Designing an antibody against a DUF7344 domain-containing protein

How does an antibody hold a surface where acids, bases and greasy side chains lie close together? Every charge it covers gives up some water and needs compensation, while the nonpolar patches call for a close fit. This is the problem posed by a largely helical site on a DUF7344 domain-containing protein from Halobacteria.

The target sequence is: MLTLQYLALFEPGTTIEVRHLARVIRGVETGSPPRNVGTADYESAYNGLIQTHLPKIDQRGLIQYDERRKTVTVEESIERYIVLTTLVQFVLSTGRVV

The starting antibody Fv is: VH: QVQLVQSGAEVKKPGSSVKVSCKASGYTFTSRYIHWVRQAPGQGLEWMGWIKPSSGNTQYNEKFKGRVTITADKSTSTAYMELSSLRSEDTAVYYCARLDFVSSYWGQGTTVTVSS VL: DIQMTQSPSSLSASVGDRVTITCKASQNILIDLAWYQQKPGKAPKSLISSASILQSGVPSRFSGSGSGTDFTLTISSLQPEDFATYFCQQDFSYPWTFGQGTKVEIK

Residues are numbered sequentially along each chain, without an antibody numbering scheme. All structures and outcomes here come from computation, and none from measurement.

In the starting model, the heavy chain meets target D58, Q59 and E67, while the light chain faces the bases K56 and R60 and the helix carrying L84 and T85. Each variant is made from, and compared with, the parent sequence, meaning the best design so far.

1. What happens with heavy-chain K52H, in CDR-H2? The variant is expected to be a far weaker binder, and it is set aside. The lysine forms salt bridges with target D58 and E67, rests against E67, and hydrogen bonds to the backbone of Y65. Histidine is shorter and mostly uncharged, so it probably cannot serve this acidic patch, although the variant yields no reliable bound structure to inspect.

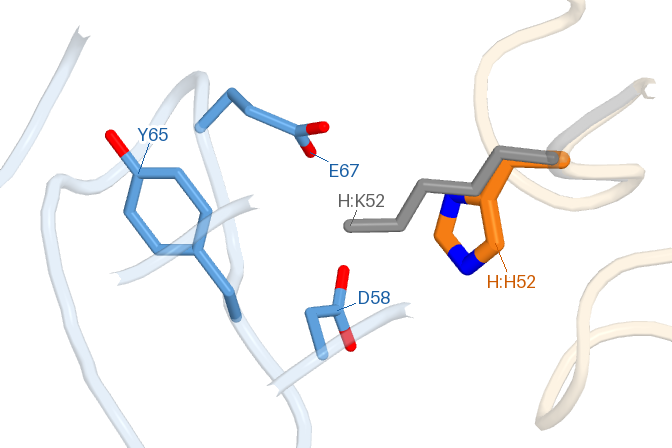
Heavy-chain K52H is overlaid on the parent's pose, with the old side chain gray, the new one orange, and target D58, Y65 and E67 blue. Only one of the repeated predictions is pictured each time, with dashes for its possible hydrogen bonds; some don't hold up in repeat predictions, and the text doesn't count them.

2. How does a longer aromatic side chain fare there, in heavy-chain K52Y? It is predicted to be strongly deleterious, so lysine stays. Again the antibody cannot be placed with confidence. Tyrosine offers reach and a hydrogen-bonding hydroxyl but no positive charge, which suggests that those features alone do not satisfy target D58 and E67.

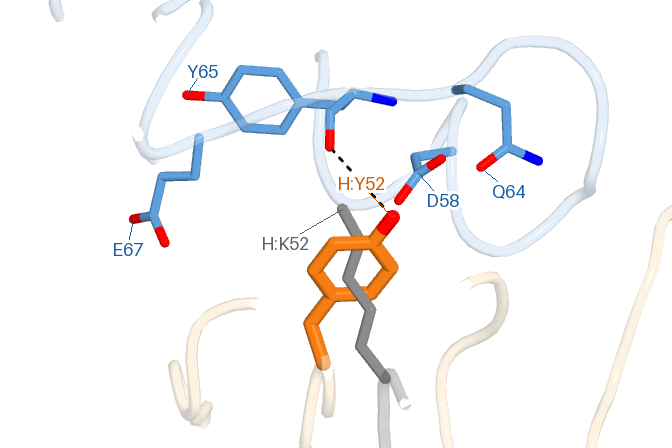
Heavy-chain K52Y is shown with target D58, Q64, Y65 and E67.

3. What about heavy-chain Y33L, in CDR-H1? This mutation is expected to reduce affinity sharply and is dropped. The tyrosine hydrogen bonds to target D58 and lies against both D58 and Q59. No dependable pose emerges for leucine, but it has neither the hydroxyl nor the flat ring, and either loss could matter.

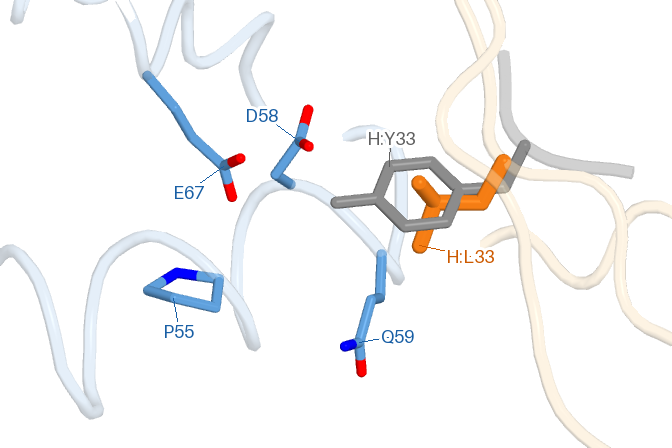
Heavy-chain Y33L appears beside target P55, D58, Q59 and E67.

4. What follows from light-chain F92D/Y94F, both in CDR-L3? The pair is expected to enhance affinity, and it enters the parent sequence. Light-chain F92 only grazes target K56, whereas aspartate forms a salt bridge with it. Removing the hydroxyl at light-chain 94 costs a hydrogen bond to target Q59, but heavy-chain H35 now supplies one. Heavy-chain W50 and F101 gain packing against target P55 and S77 respectively, while heavy-chain S31 and R32 let go of target Q64, G61 and E75. The new charge pair is a plausible contributor, though the two mutations cannot be judged separately here.

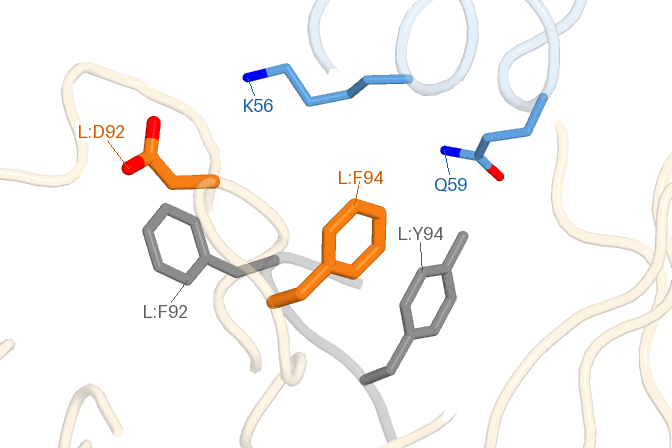
Light-chain F92D/Y94F is shown with target K56 and Q59.

5. Where does light-chain I31F/D92F lead? It is predicted to be neutral, and the parent sequence stands. In CDR-L1, the larger ring extends the isoleucine's contact with target T85 to M1 and Q89. Restoring phenylalanine at light-chain 92 gives up the salt bridge to target K56, with a backbone hydrogen bond in its place. Added packing may offset the lost charge pair, or neither change may matter much.

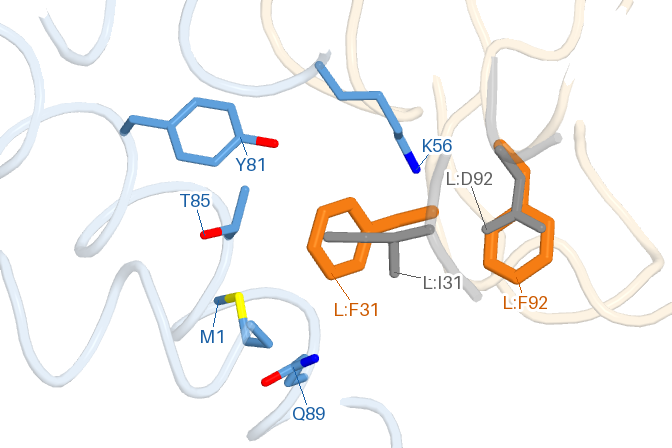
Light-chain I31F/D92F is drawn among target M1, K56, Y81, T85 and Q89.

6. What should we expect of heavy-chain Y33D with light-chain I53G? A much weaker binder is predicted, with no trustworthy pose, and both mutations are discarded. Aspartate would put a negative charge beside target D58, where tyrosine offers a hydrogen bond. Glycine in CDR-L2 removes the side chain that covers target Y81, L84 and T85. Either could do harm, although heavy-chain Y33L already suggests that losing the tyrosine is enough.

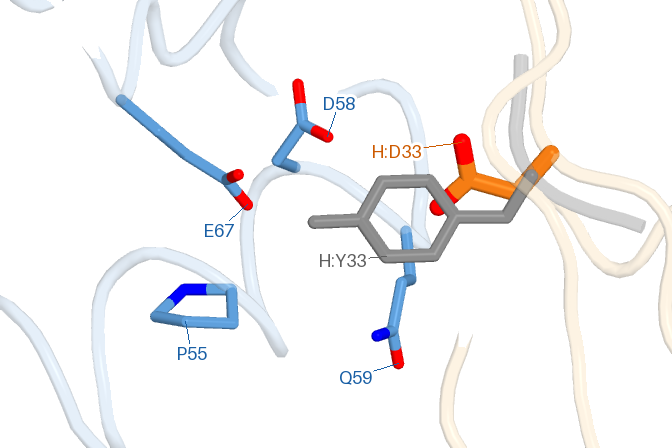
Heavy-chain Y33D is shown near target P55, D58, Q59 and E67.

7. And what of light-chain I53V/L54D? Expected affinity is about the same, so the pair is not kept. Valine still meets target L84 but loses Y81 and T85, and heavy-chain F101 loses its contact with target S77. The new aspartate only brushes target R80, from a position where leucine has no lasting contact. A smaller hydrophobic residue thus seems tolerable at light-chain 53, at least in this pairing.

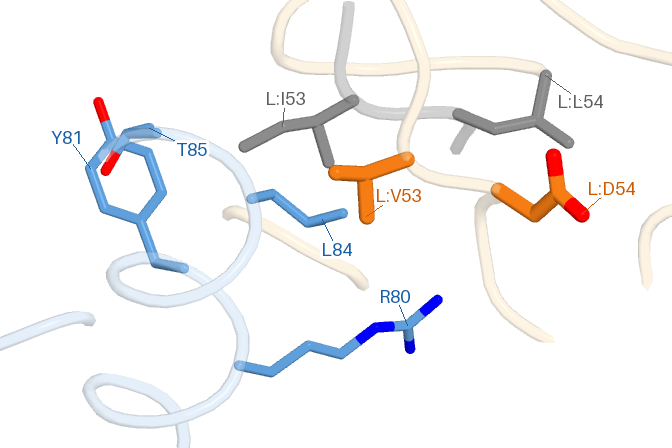
Light-chain I53V/L54D appears with target R80, Y81, L84 and T85.

8. What does light-chain S52M do in the same loop? Its predicted effect is neutral, and serine remains. Serine already touches target V88, and methionine reaches T85 as well. The extra contact may only just repay the cost of ordering a long, flexible side chain.

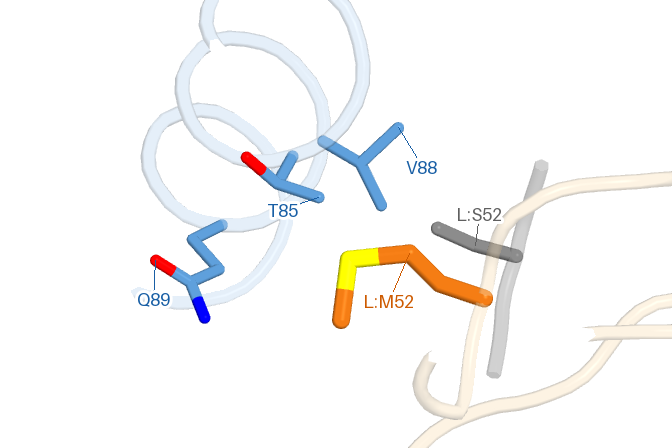
Light-chain S52M is shown alongside target T85, V88 and Q89.

9. How does heavy-chain L99F combine with light-chain D32L? The variant is expected to bind about as well as the parent sequence, which is retained. Light-chain D32, in CDR-L1, forms salt bridges with target K56 and R60, whereas leucine scarcely reaches R60. Heavy-chain 99, in CDR-H3, makes only glancing contact with either side chain. Heavy-chain S31 and R32 recover their starting contacts, while heavy-chain W50 loses target P55 and Q59 and light-chain I31 loses T85. These shifts may balance out, so a salt bridge in a model need not be indispensable.

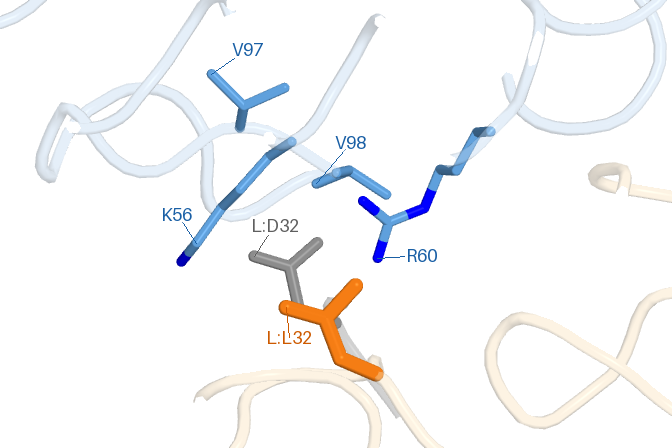
Light-chain D32L is drawn with target K56, R60, V97 and V98.

10. What if two acids arrive, as heavy-chain K52E/L99D? They are predicted to be severely deleterious and are rejected. No credible complex is obtained, but glutamate would face target D58 and E67, presumably turning attraction into repulsion. Aspartate at heavy-chain 99, near target Q59 and R60, may also pay a price for shedding water, though its share is unknown.

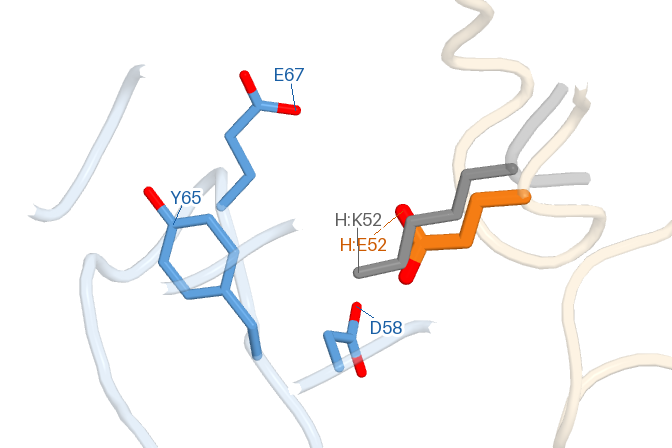
Heavy-chain K52E is shown with target D58, Y65 and E67.

11. What comes of heavy-chain N57Y with light-chain W96F? This variant is expected to be a stronger binder and becomes the parent sequence. In CDR-H2, an asparagine that hardly meets target E67 gives way to a tyrosine lying against P55, and aromatic rings often pair well with proline. In CDR-L3, the smaller phenylalanine gives up tryptophan's packing against target Q59 and just skims K56. The backbone hydrogen bond between heavy-chain F101 and target R60 also drops out of this model. The proline contact is an appealing explanation, but neither mutation is tested alone.

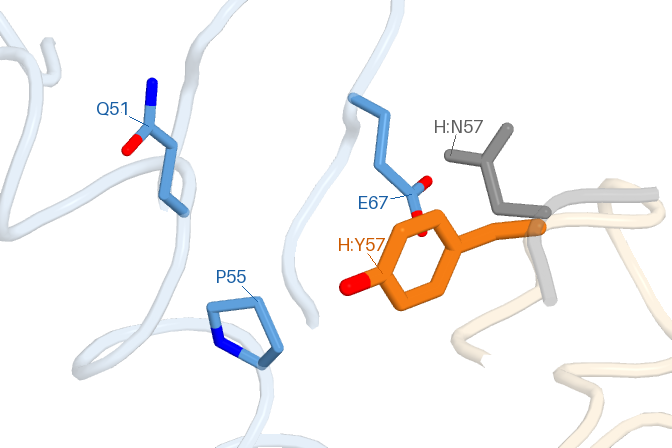
Heavy-chain N57Y appears beside target Q51, P55 and E67.

12. How does CDR-H3 respond to heavy-chain V102E? The mutation is predicted to be beneficial and is carried forward. Valine rests against target R80, and glutamate preserves that packing while adding a salt bridge. Because this is a lone mutation, the gain belongs to it, probably because its methylene groups can lie along the arginine while its carboxylate answers the charge.

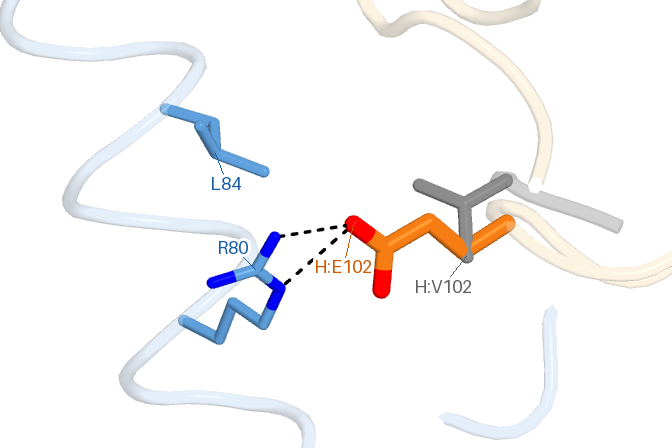
Heavy-chain V102E is shown with target R80 and L84.

13. What is the effect of heavy-chain W50F/S55E, in CDR-H2? The pair is expected to reduce affinity and is left behind. Phenylalanine keeps tryptophan's contact with target Q59 but loses P55. Serine hydrogen bonds to target E67, and although glutamate touches that residue and bonds to its backbone, it brings negative charge close to both D66 and E67. The pose shifts, and among other rearrangements light-chain D32 trades its salt bridge with target K56 for a hydrogen bond to Y81. Repulsion and lost packing are both plausible causes.

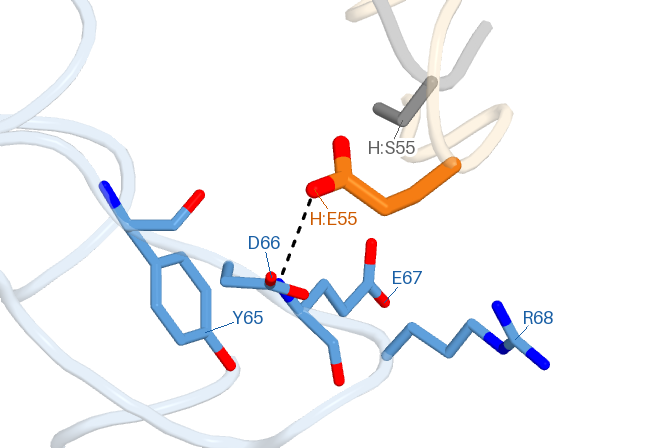
Heavy-chain S55E is drawn near target Y65, D66, E67 and R68.

14. How about heavy-chain K52R/S55V? A weaker binder is expected, and the parent sequence is unchanged. Arginine keeps the salt bridge to target D58 and the hydrogen bond to the Y65 backbone, and it adds one to Q64. It no longer pairs with E67, however, and valine cannot replace serine's hydrogen bond to that same acid. Leaving target E67 without these partners may explain the decline, which is milder than in the variants that remove the positive charge.

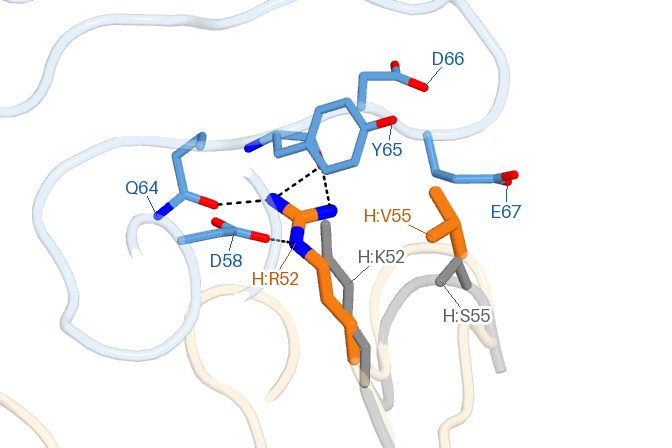
Heavy-chain K52R/S55V is shown among target D58, Q64, Y65, D66 and E67.

15. What does light-chain S93D bring to CDR-L3? It is predicted to be neutral and is not adopted. Serine makes no persistent contact, and aspartate only grazes target T52. Unlike neighboring light-chain D92, this acid finds no basic partner, which probably leaves it little to contribute.

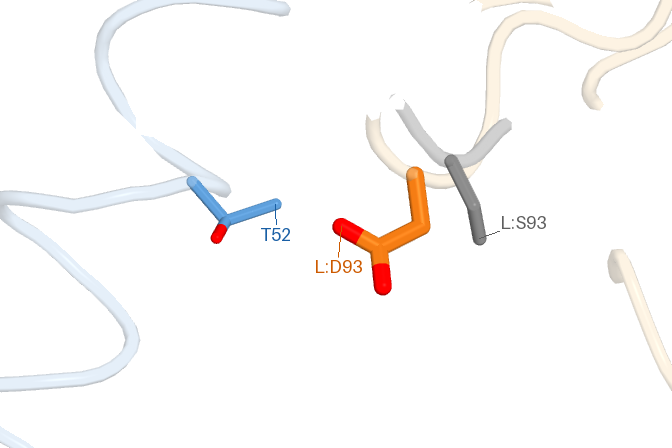
Light-chain S93D appears with target T52.

16. What happens when heavy-chain E102D accompanies light-chain S52A? Predicted affinity hardly moves, so the parent sequence stays. Aspartate keeps the salt bridge to target R80 but not the packing, which heavy-chain F101 takes up. Alanine loses only serine's faint contact with target V88. Negative charge therefore seems more important than side-chain length at heavy-chain 102.

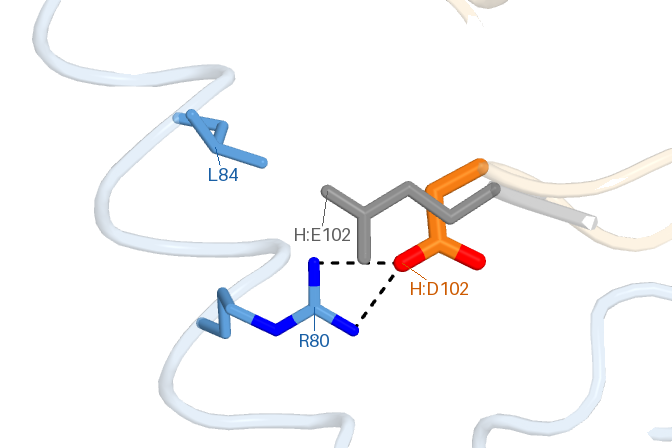
Heavy-chain E102D is shown with target R80 and L84.

The best design overall is variant 12, which carries heavy-chain N57Y/V102E and light-chain F92D/Y94F/W96F. It is expected to be a far stronger binder than the starting antibody, though its interface is modelled with only moderate confidence.

Its sequence is: VH: QVQLVQSGAEVKKPGSSVKVSCKASGYTFTSRYIHWVRQAPGQGLEWMGWIKPSSGYTQYNEKFKGRVTITADKSTSTAYMELSSLRSEDTAVYYCARLDFESSYWGQGTTVTVSS VL: DIQMTQSPSSLSASVGDRVTITCKASQNILIDLAWYQQKPGKAPKSLISSASILQSGVPSRFSGSGSGTDFTLTISSLQPEDFATYFCQQDDSFPFTFGQGTKVEIK

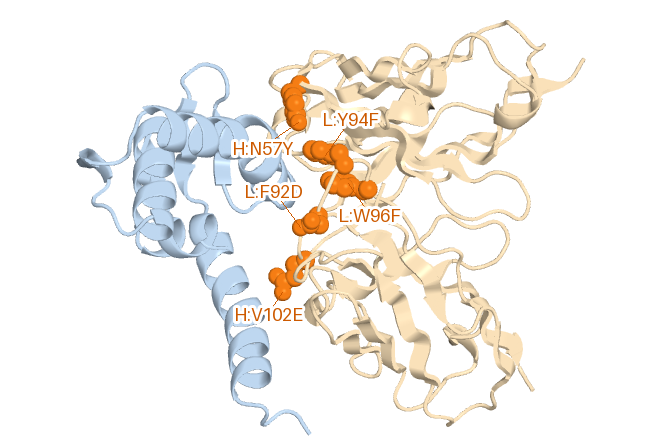
The whole final complex has the target in pale blue, the antibody in pale orange, and the side chains that differ from the start as orange spheres.

So what does this target want from a binder? Around target D58 and E67, the predictions favor lysine at heavy-chain 52 and tyrosine at heavy-chain 33 above all. With less certainty, since the evidence comes from paired mutations, they favor a small hydrogen-bond donor at heavy-chain 55 and large aromatics at heavy-chain 50 and 57, against target P55.

Opposite the target's bases they favor acids, most clearly at heavy-chain 102 facing R80, and possibly at light-chain 92 facing K56. Light-chain D91 pairs with target R60, and heavy-chain F101 nestles among target R60, L62, S77 and Y81, though neither is ever varied. Light-chain 31, 52 and 53, along the target helix bearing L84 and T85, appear more forgiving, and extra bulk at 31 or 52 brings no evident predicted gain. The changes to avoid, on these predictions, are removing the positive charge at heavy-chain 52, replacing the tyrosine at heavy-chain 33, and placing acids beside target D58, D66 or E67.